# Minibinder mutations against the nucleoid-associated protein YbaB

The target was the nucleoid-associated protein YbaB from Mycobacteriaceae.

Target sequence: MSEASQTEDAATVFASLDDHGKRAFCEQELDDIYDGLDKLIQAISGIKVLAEDPDGVIQLTVGCDGRLIKLWIDPGATNRFTHLVLEQKFNQTMRDALDEVARARSEMNASAVNYLPPN

Starting binder: MSKKEKKEEKKEELKEEMKEKLAKRISKLEGYHDWFSKMFPGSPVLKKIASLIQALKDVYNYLSN

Computed backbone of the complex, before any changes:
């Protein structure tokens, strides 16, 4: 770009940009990218996994970040199982839920580019 | 003010408006990058977002010279 073009209007500045710079300057393409990113965040944030132990005495729900959202323990569980056994059931059920969340996130990551315009 | 001076003043106003829009867009993309970095370390989405951030910063810096 010549020195004279340094004082020119925004259209002249835009014309001097390479293809990458022109894409970044395009308001419509950026709006489409933002919309795609928002939809992707909503889809990921909506991931919830409900898991239950084989005896049906522990139910838990884990969110997309791997944190426990809900926990239910059958009121009669403490009469059937010791606290050590219930802890083991909880830990295994939690591991199973975390594995499922990781699988759901991996599937979302594999399709994530489909939420964005090509290139 | 002369016709030439009015044209020059309008060019500077347009540059400042563009830089303000770019700064807001860069900040928003940096927020997306931070969020996705926690969820998907190493994702291709992160690379695409980072490339967009750098492109916008390059334009911002060009307009600042």
């Amino acid at each position: 770009m010549s020195e004279a073009s340094q004082t020119e209007d925004a259209a002249t500045v835009f014309a001097s940009l390479d293809d990458h710079g022109k894409r970044a300057f395009c308001e419509q393409e950026l709006d489409d990218i933002y919309d795609g990113l928002d939809k992707l965040i909503q889809a990921i944030s909506g991931i919830k996994v409900l898991a239950e132990d084989p005896d049906g005495v522990i139910q838990l729900t884990v969110g997309c970040d791997g944190r426990l959202i809900k926990l239910w323990i059958d009121p009669g569980a403490t009469n059937r199982f010791t606290h050590l056994v219930l802890e083991q059931k909880f830990n295994q059920t939690m591991r199973d839920a975390l594995d499922e969340v990781a699988r759901a996130r991996s599937e979302m990551n594999a399709s994530a580019v489909n939420y964005l315009p090509p290139n | 003010m002369s016709k030439k001076e009015k044209k020059e003043e309008k060019k500077e106003e347009l540059k400042e408006e563009m830089k303000e829009k770019l700064a807001k867009r860069i900040s928003k993309l940096e927020g997306y990058h931070d969020w996705f970095s926690k969820m998907f370390p190493g994702s291709p989405v992160l690379k695409k977002i980072a490339s967009l951030i750098q492109a916008l910063k390059d334009v911002y810096n060009y307009l600042s010279n």

All structures and binding outcomes here were computed predictions, not measurements.

## Candidate 1

Consider L to K at position 22 with K to E at position 48, which left predicted binding about the same. The binder shifted, and position 22 lost its faint contact with target F25. E48 still lay against target L116 but gave up lysine's hydrogen bond to the target's P117 backbone. The starting design remained the template.

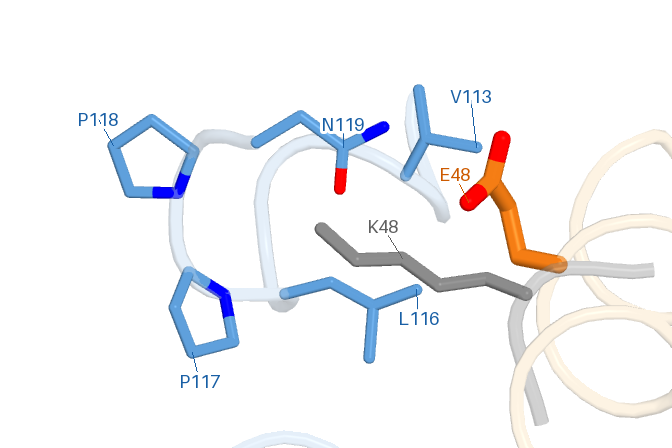
K to E at position 48 near target L116 and P117, with the old side chain gray, the new one orange and target residues blue. Dashes in these pictures mark polar contacts in a single prediction; the text follows the consensus of the predictions, so the two can differ.

## Candidate 2

Changing S to N at position 51 and L to R at position 56 helped predicted binding greatly. In the second helix, L56 had rested on target A24, whereas the longer arginine reached target L30 and hydrogen-bonded to target Q28. N51 made no lasting contact, so arginine seemed the likelier cause, though neither mutation was tested alone. This became the template.

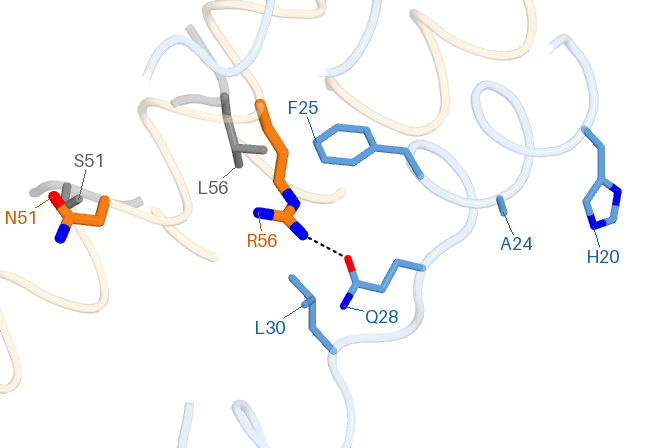
L to R at position 56 and S to N at position 51, near target H20, A24, Q28 and L30.

## Candidate 3

The substitutions V to S at position 45 and I to L at position 49 sharply reduced predicted affinity. V45 had nestled against target L40, A112 and V113, and I49 against target L37. Both replacements only grazed the target, suggesting that this patch needed nonpolar side chains of a particular shape. Neither was kept.

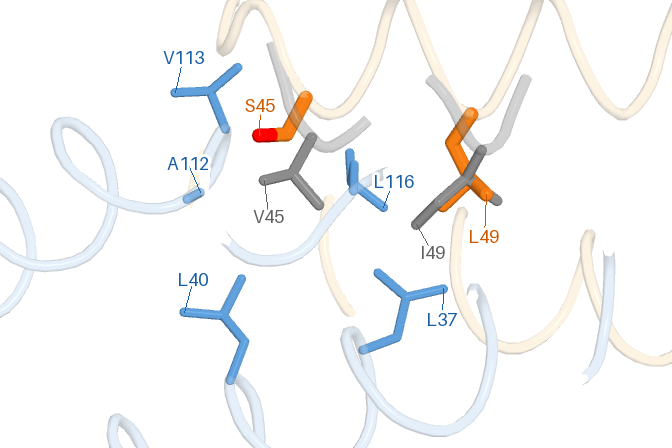
V to S at position 45 and I to L at position 49, near target L37, L40, A112 and V113.

## Candidate 4

Carrying Y to E at position 32 and R to Y at position 56, the binder was predicted to bind far worse than the template. Y32, in the first helix, had covered target Y34, L37 and I41 and hydrogen-bonded to target D38. Glutamate put a negative charge beside that aspartate, probably repelling it. Y56 found a hydrogen bond to target D31 in the shifted complex, but the pair was dropped.

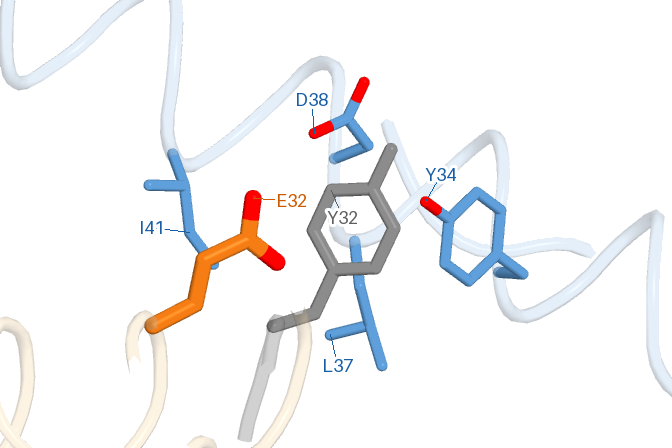
Y to E at position 32, near target Y34, L37, D38 and I41.

## Candidate 5

I'd call F to L at position 40 with R to F at position 56 a predicted winner. In the binder's loop, leucine kept target I44 and R105 but let go of target M108 and N109. F56 traded arginine's hydrogen bond for nonpolar contact spanning target A24 and L30, and binder F36 now reached target I44. A closer fit may have helped, though the credit could not be divided. This became the template.

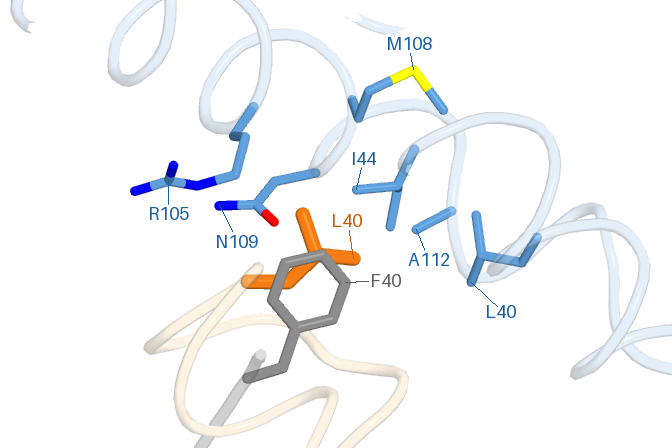
F to L at position 40, near target I44, R105, M108 and N109.

## Candidate 6

Consider Y to A at position 32 with I to V at position 49, which greatly worsened predicted binding. Alanine lost all of tyrosine's contacts, the shorter valine only brushed target L37, and the binder moved. Stripping two side chains from that target leucine probably left it poorly covered. The template stood.

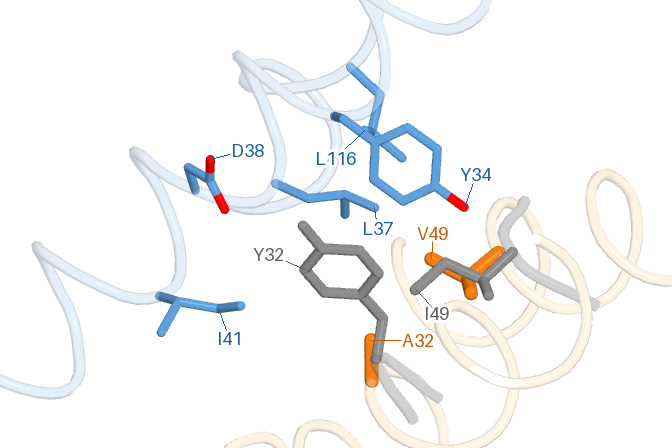
Y to A at position 32 and I to V at position 49, near target Y34, L37 and D38.

## Candidate 7

Changing K to F at position 3 and K to Y at position 48 was neutral for predicted binding. Position 3 had no lasting contact either way. Y48 kept the hydrogen bond to the target's P117 backbone and added target H20, I33 and N119, but losses elsewhere, including binder A55 against target H20, may have offset that. Neither was adopted.

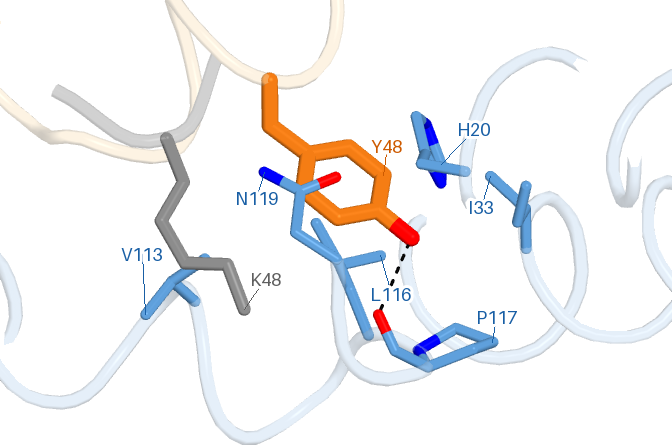
K to Y at position 48, near target H20, I33, P117 and N119.

## Candidate 8

The substitutions L to A at position 22 and L to G at position 63 reduced modelled affinity and were discarded. Alanine no longer reached target F25, and as the binder shifted, its K21 lost a salt bridge to target E27. Position 63 was marginal to the interface before and after, though glycine may have loosened the helix end.

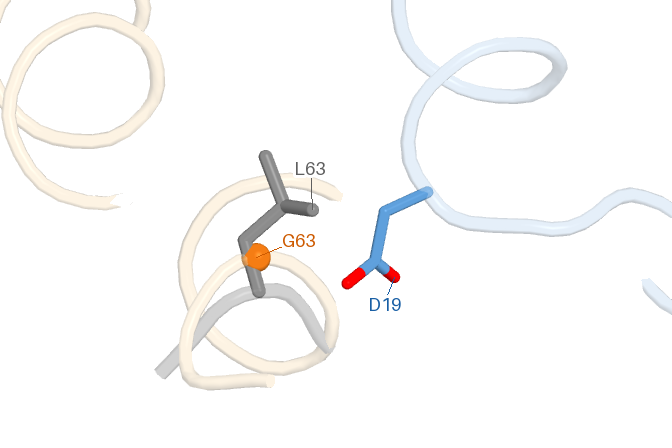
L to G at position 63 near target D19, with the old binder laid onto the new pose.

## Candidate 9

Carrying F to A at position 36 and L to M at position 40, the binder was expected to bind worse than the template, which stayed. F36 had lain across target L37, L40, I41 and I44, and alanine held none of them. Methionine picked up target L40, N109 and A112, apparently too little to replace the ring.

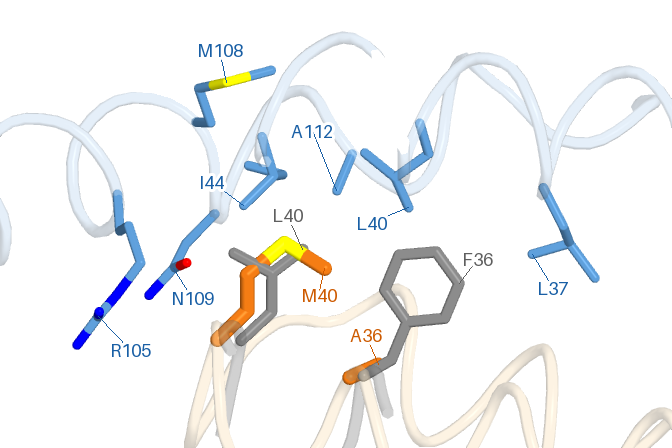
F to A at position 36 and L to M at position 40, near target L37, L40, I44 and N109.

## Candidate 10

I'd call R to F at position 25 with P to Q at position 44 a predicted loser. The new phenylalanine still met target L30 but could not supply arginine's hydrogen bond to the target's A24 backbone. Q44 gained target V113, yet the binder shifted and its M18 and L22 left target F25. Either mutation could have been responsible, and neither was kept.

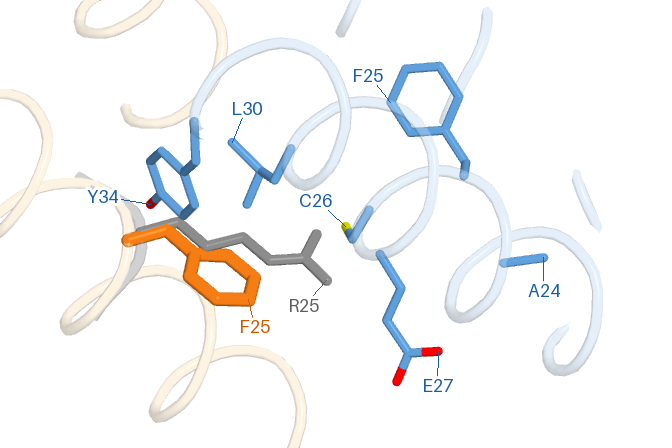
R to F at position 25, near target A24, E27 and L30.

## Candidate 11

Consider K to R at position 48 with A to P at position 55, which left computed binding roughly unchanged. R48 kept lysine's contacts and added a hydrogen bond to target N119, while P55 lost alanine's contact with target H20 and the binder moved. Proline usually strains a helix, so a gain and a cost may have cancelled. The template stood.

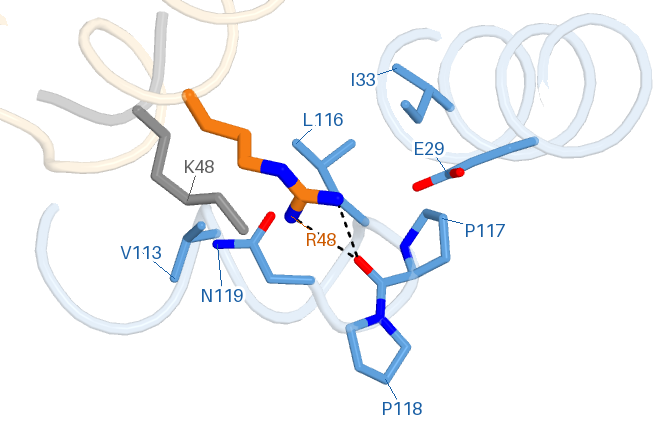
K to R at position 48, near target L116, P117 and N119.

## Candidate 12

Changing K to R at position 28 and F to Q at position 56 made little difference to predicted binding, and neither was carried forward. R28 leaned on target Y34 as lysine had. Q56 lost the ring's contacts with target A24 and L30, and the contacts did not explain why this was tolerated.

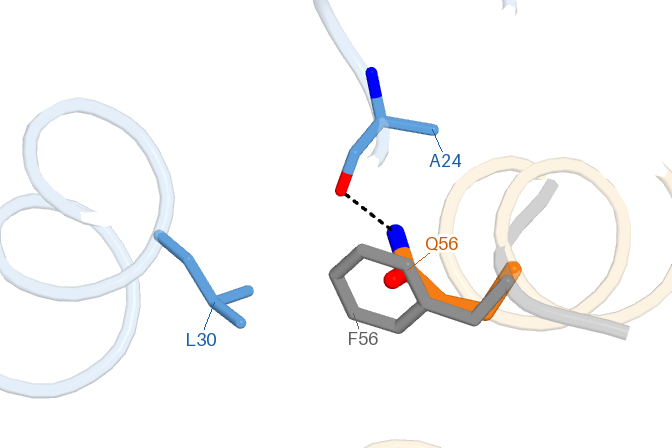
F to Q at position 56, near target A24 and L30.

## Candidate 13

The substitutions R to F at position 25 and L to D at position 40 severely reduced predicted affinity and were rejected. The binder could not be placed reliably, so its new contacts were unknown. Plausibly, aspartate was a poor substitute for leucine beside nonpolar target I44, compounding the removal of arginine's hydrogen bond.

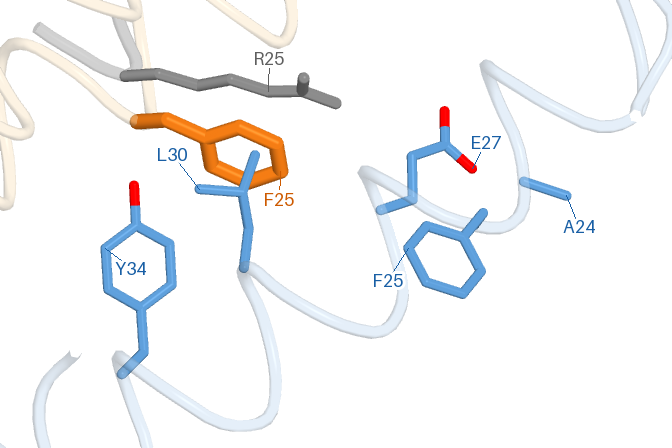
R to F at position 25, with target A24, E27 and L30.

## Candidate 14

Carrying Y to G at position 32 and S to R at position 43, the binder was predicted to bind far worse than the template, which stayed. No trustworthy complex emerged. Loop residue S43 had only skimmed target N109 and A112, so I suspected the missing tyrosine ring and a flexible glycine within the helix, though arginine could have contributed.

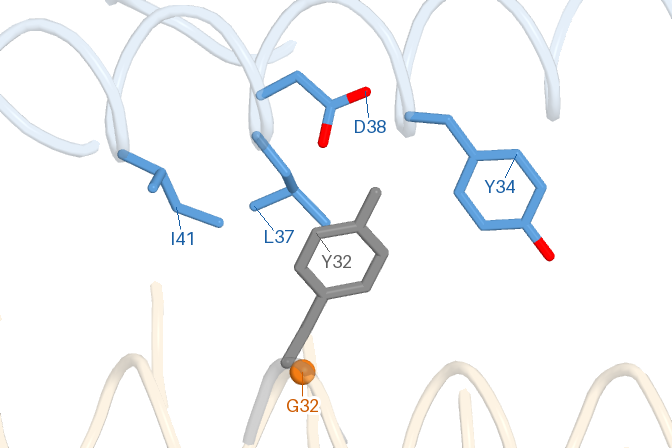
Y to G at position 32, laid onto the template's pose near target Y34, L37, D38 and I41.

## Candidate 15

I'd call K to F at position 28 with L to V at position 40 a predicted loser by a wide margin. F28 still touched target Y34. Valine kept target R105 and gained target N109 but lost target I44, while binder V45 and K48 came off target V113. Valine may have been too short, although it was not tested alone. Both were dropped.

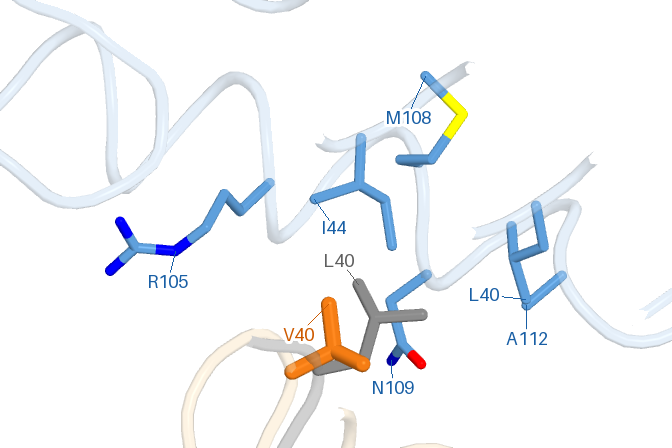
L to V at position 40, near target I44, R105 and N109.

## Candidate 16

Consider K to S at position 7 with F to Q at position 36, which made predicted binding much worse. K7 had only grazed target D9, so its loss looked minor. Of the ring's partners, Q36 retained just target L40, and a polar amide probably suited that greasy surface poorly. The template stayed.

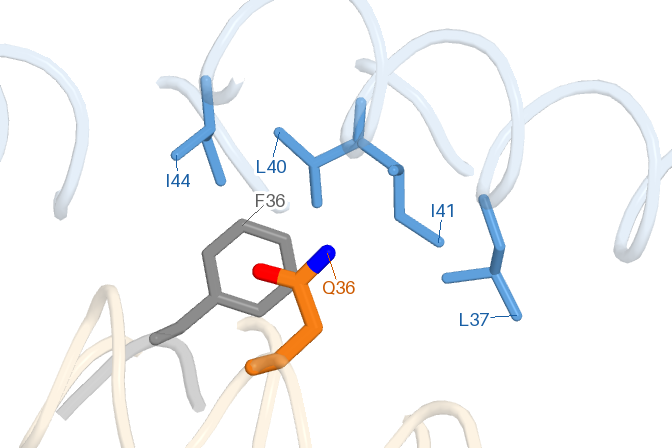
F to Q at position 36, near target L37, L40, I41 and I44.

## Candidate 17

Changing R to Y at position 25 and L to D at position 40 hurt predicted binding badly. The binder's placement was again too uncertain to read contacts. Tyrosine's hydroxyl offered no rescue over candidate 13, consistent with a penalty for charge near target I44, though aspartate was never tested alone. Neither was kept.

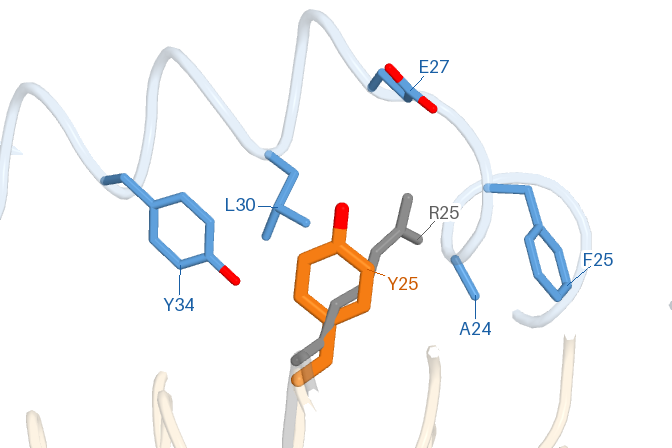
R to Y at position 25, laid onto the template's pose near target A24, E27 and L30.

## The best design and what the predictions favor

Candidate 5 ranked best, with predicted binding far better than the start. It carried F to L at position 40, S to N at position 51 and L to F at position 56.

Final binder: MSKKEKKEEKKEELKEEMKEKLAKRISKLEGYHDWFSKMLPGSPVLKKIANLIQAFKDVYNYLSN

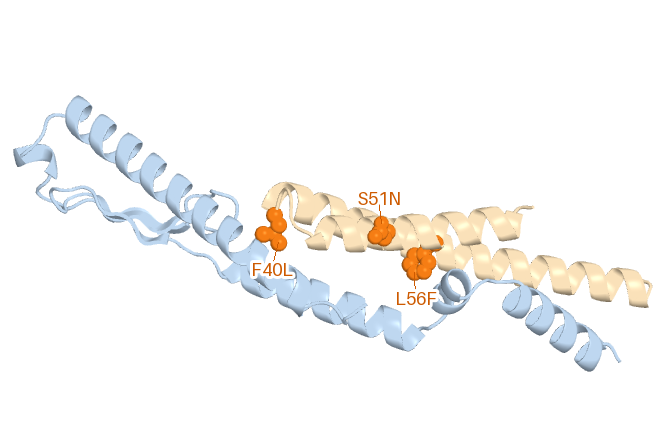
The final complex, with the target pale blue, the binder pale orange and side chains that differ from the start as orange spheres.

Mutations came in pairs, so preferences at single positions are inferences. The predictions favor nonpolar cover over target L37, L40, I41 and I44. On the binder, that means tyrosine at 32, which also hydrogen-bonds to target D38, phenylalanine at 36, valine at 45 and isoleucine at 49. They also favor a nonpolar residue at 40 that reaches target I44, such as leucine, and arginine at 25.

Binder position 48 tolerated varied chemistry. Position 56 changed in both improvements, yet glutamine there held level with phenylalanine, so a ring appears optional. The predictions argue against acids at binder positions 32 and 40, small residues at 32 and 36, valine at 40, and polar replacements at 36 and 45.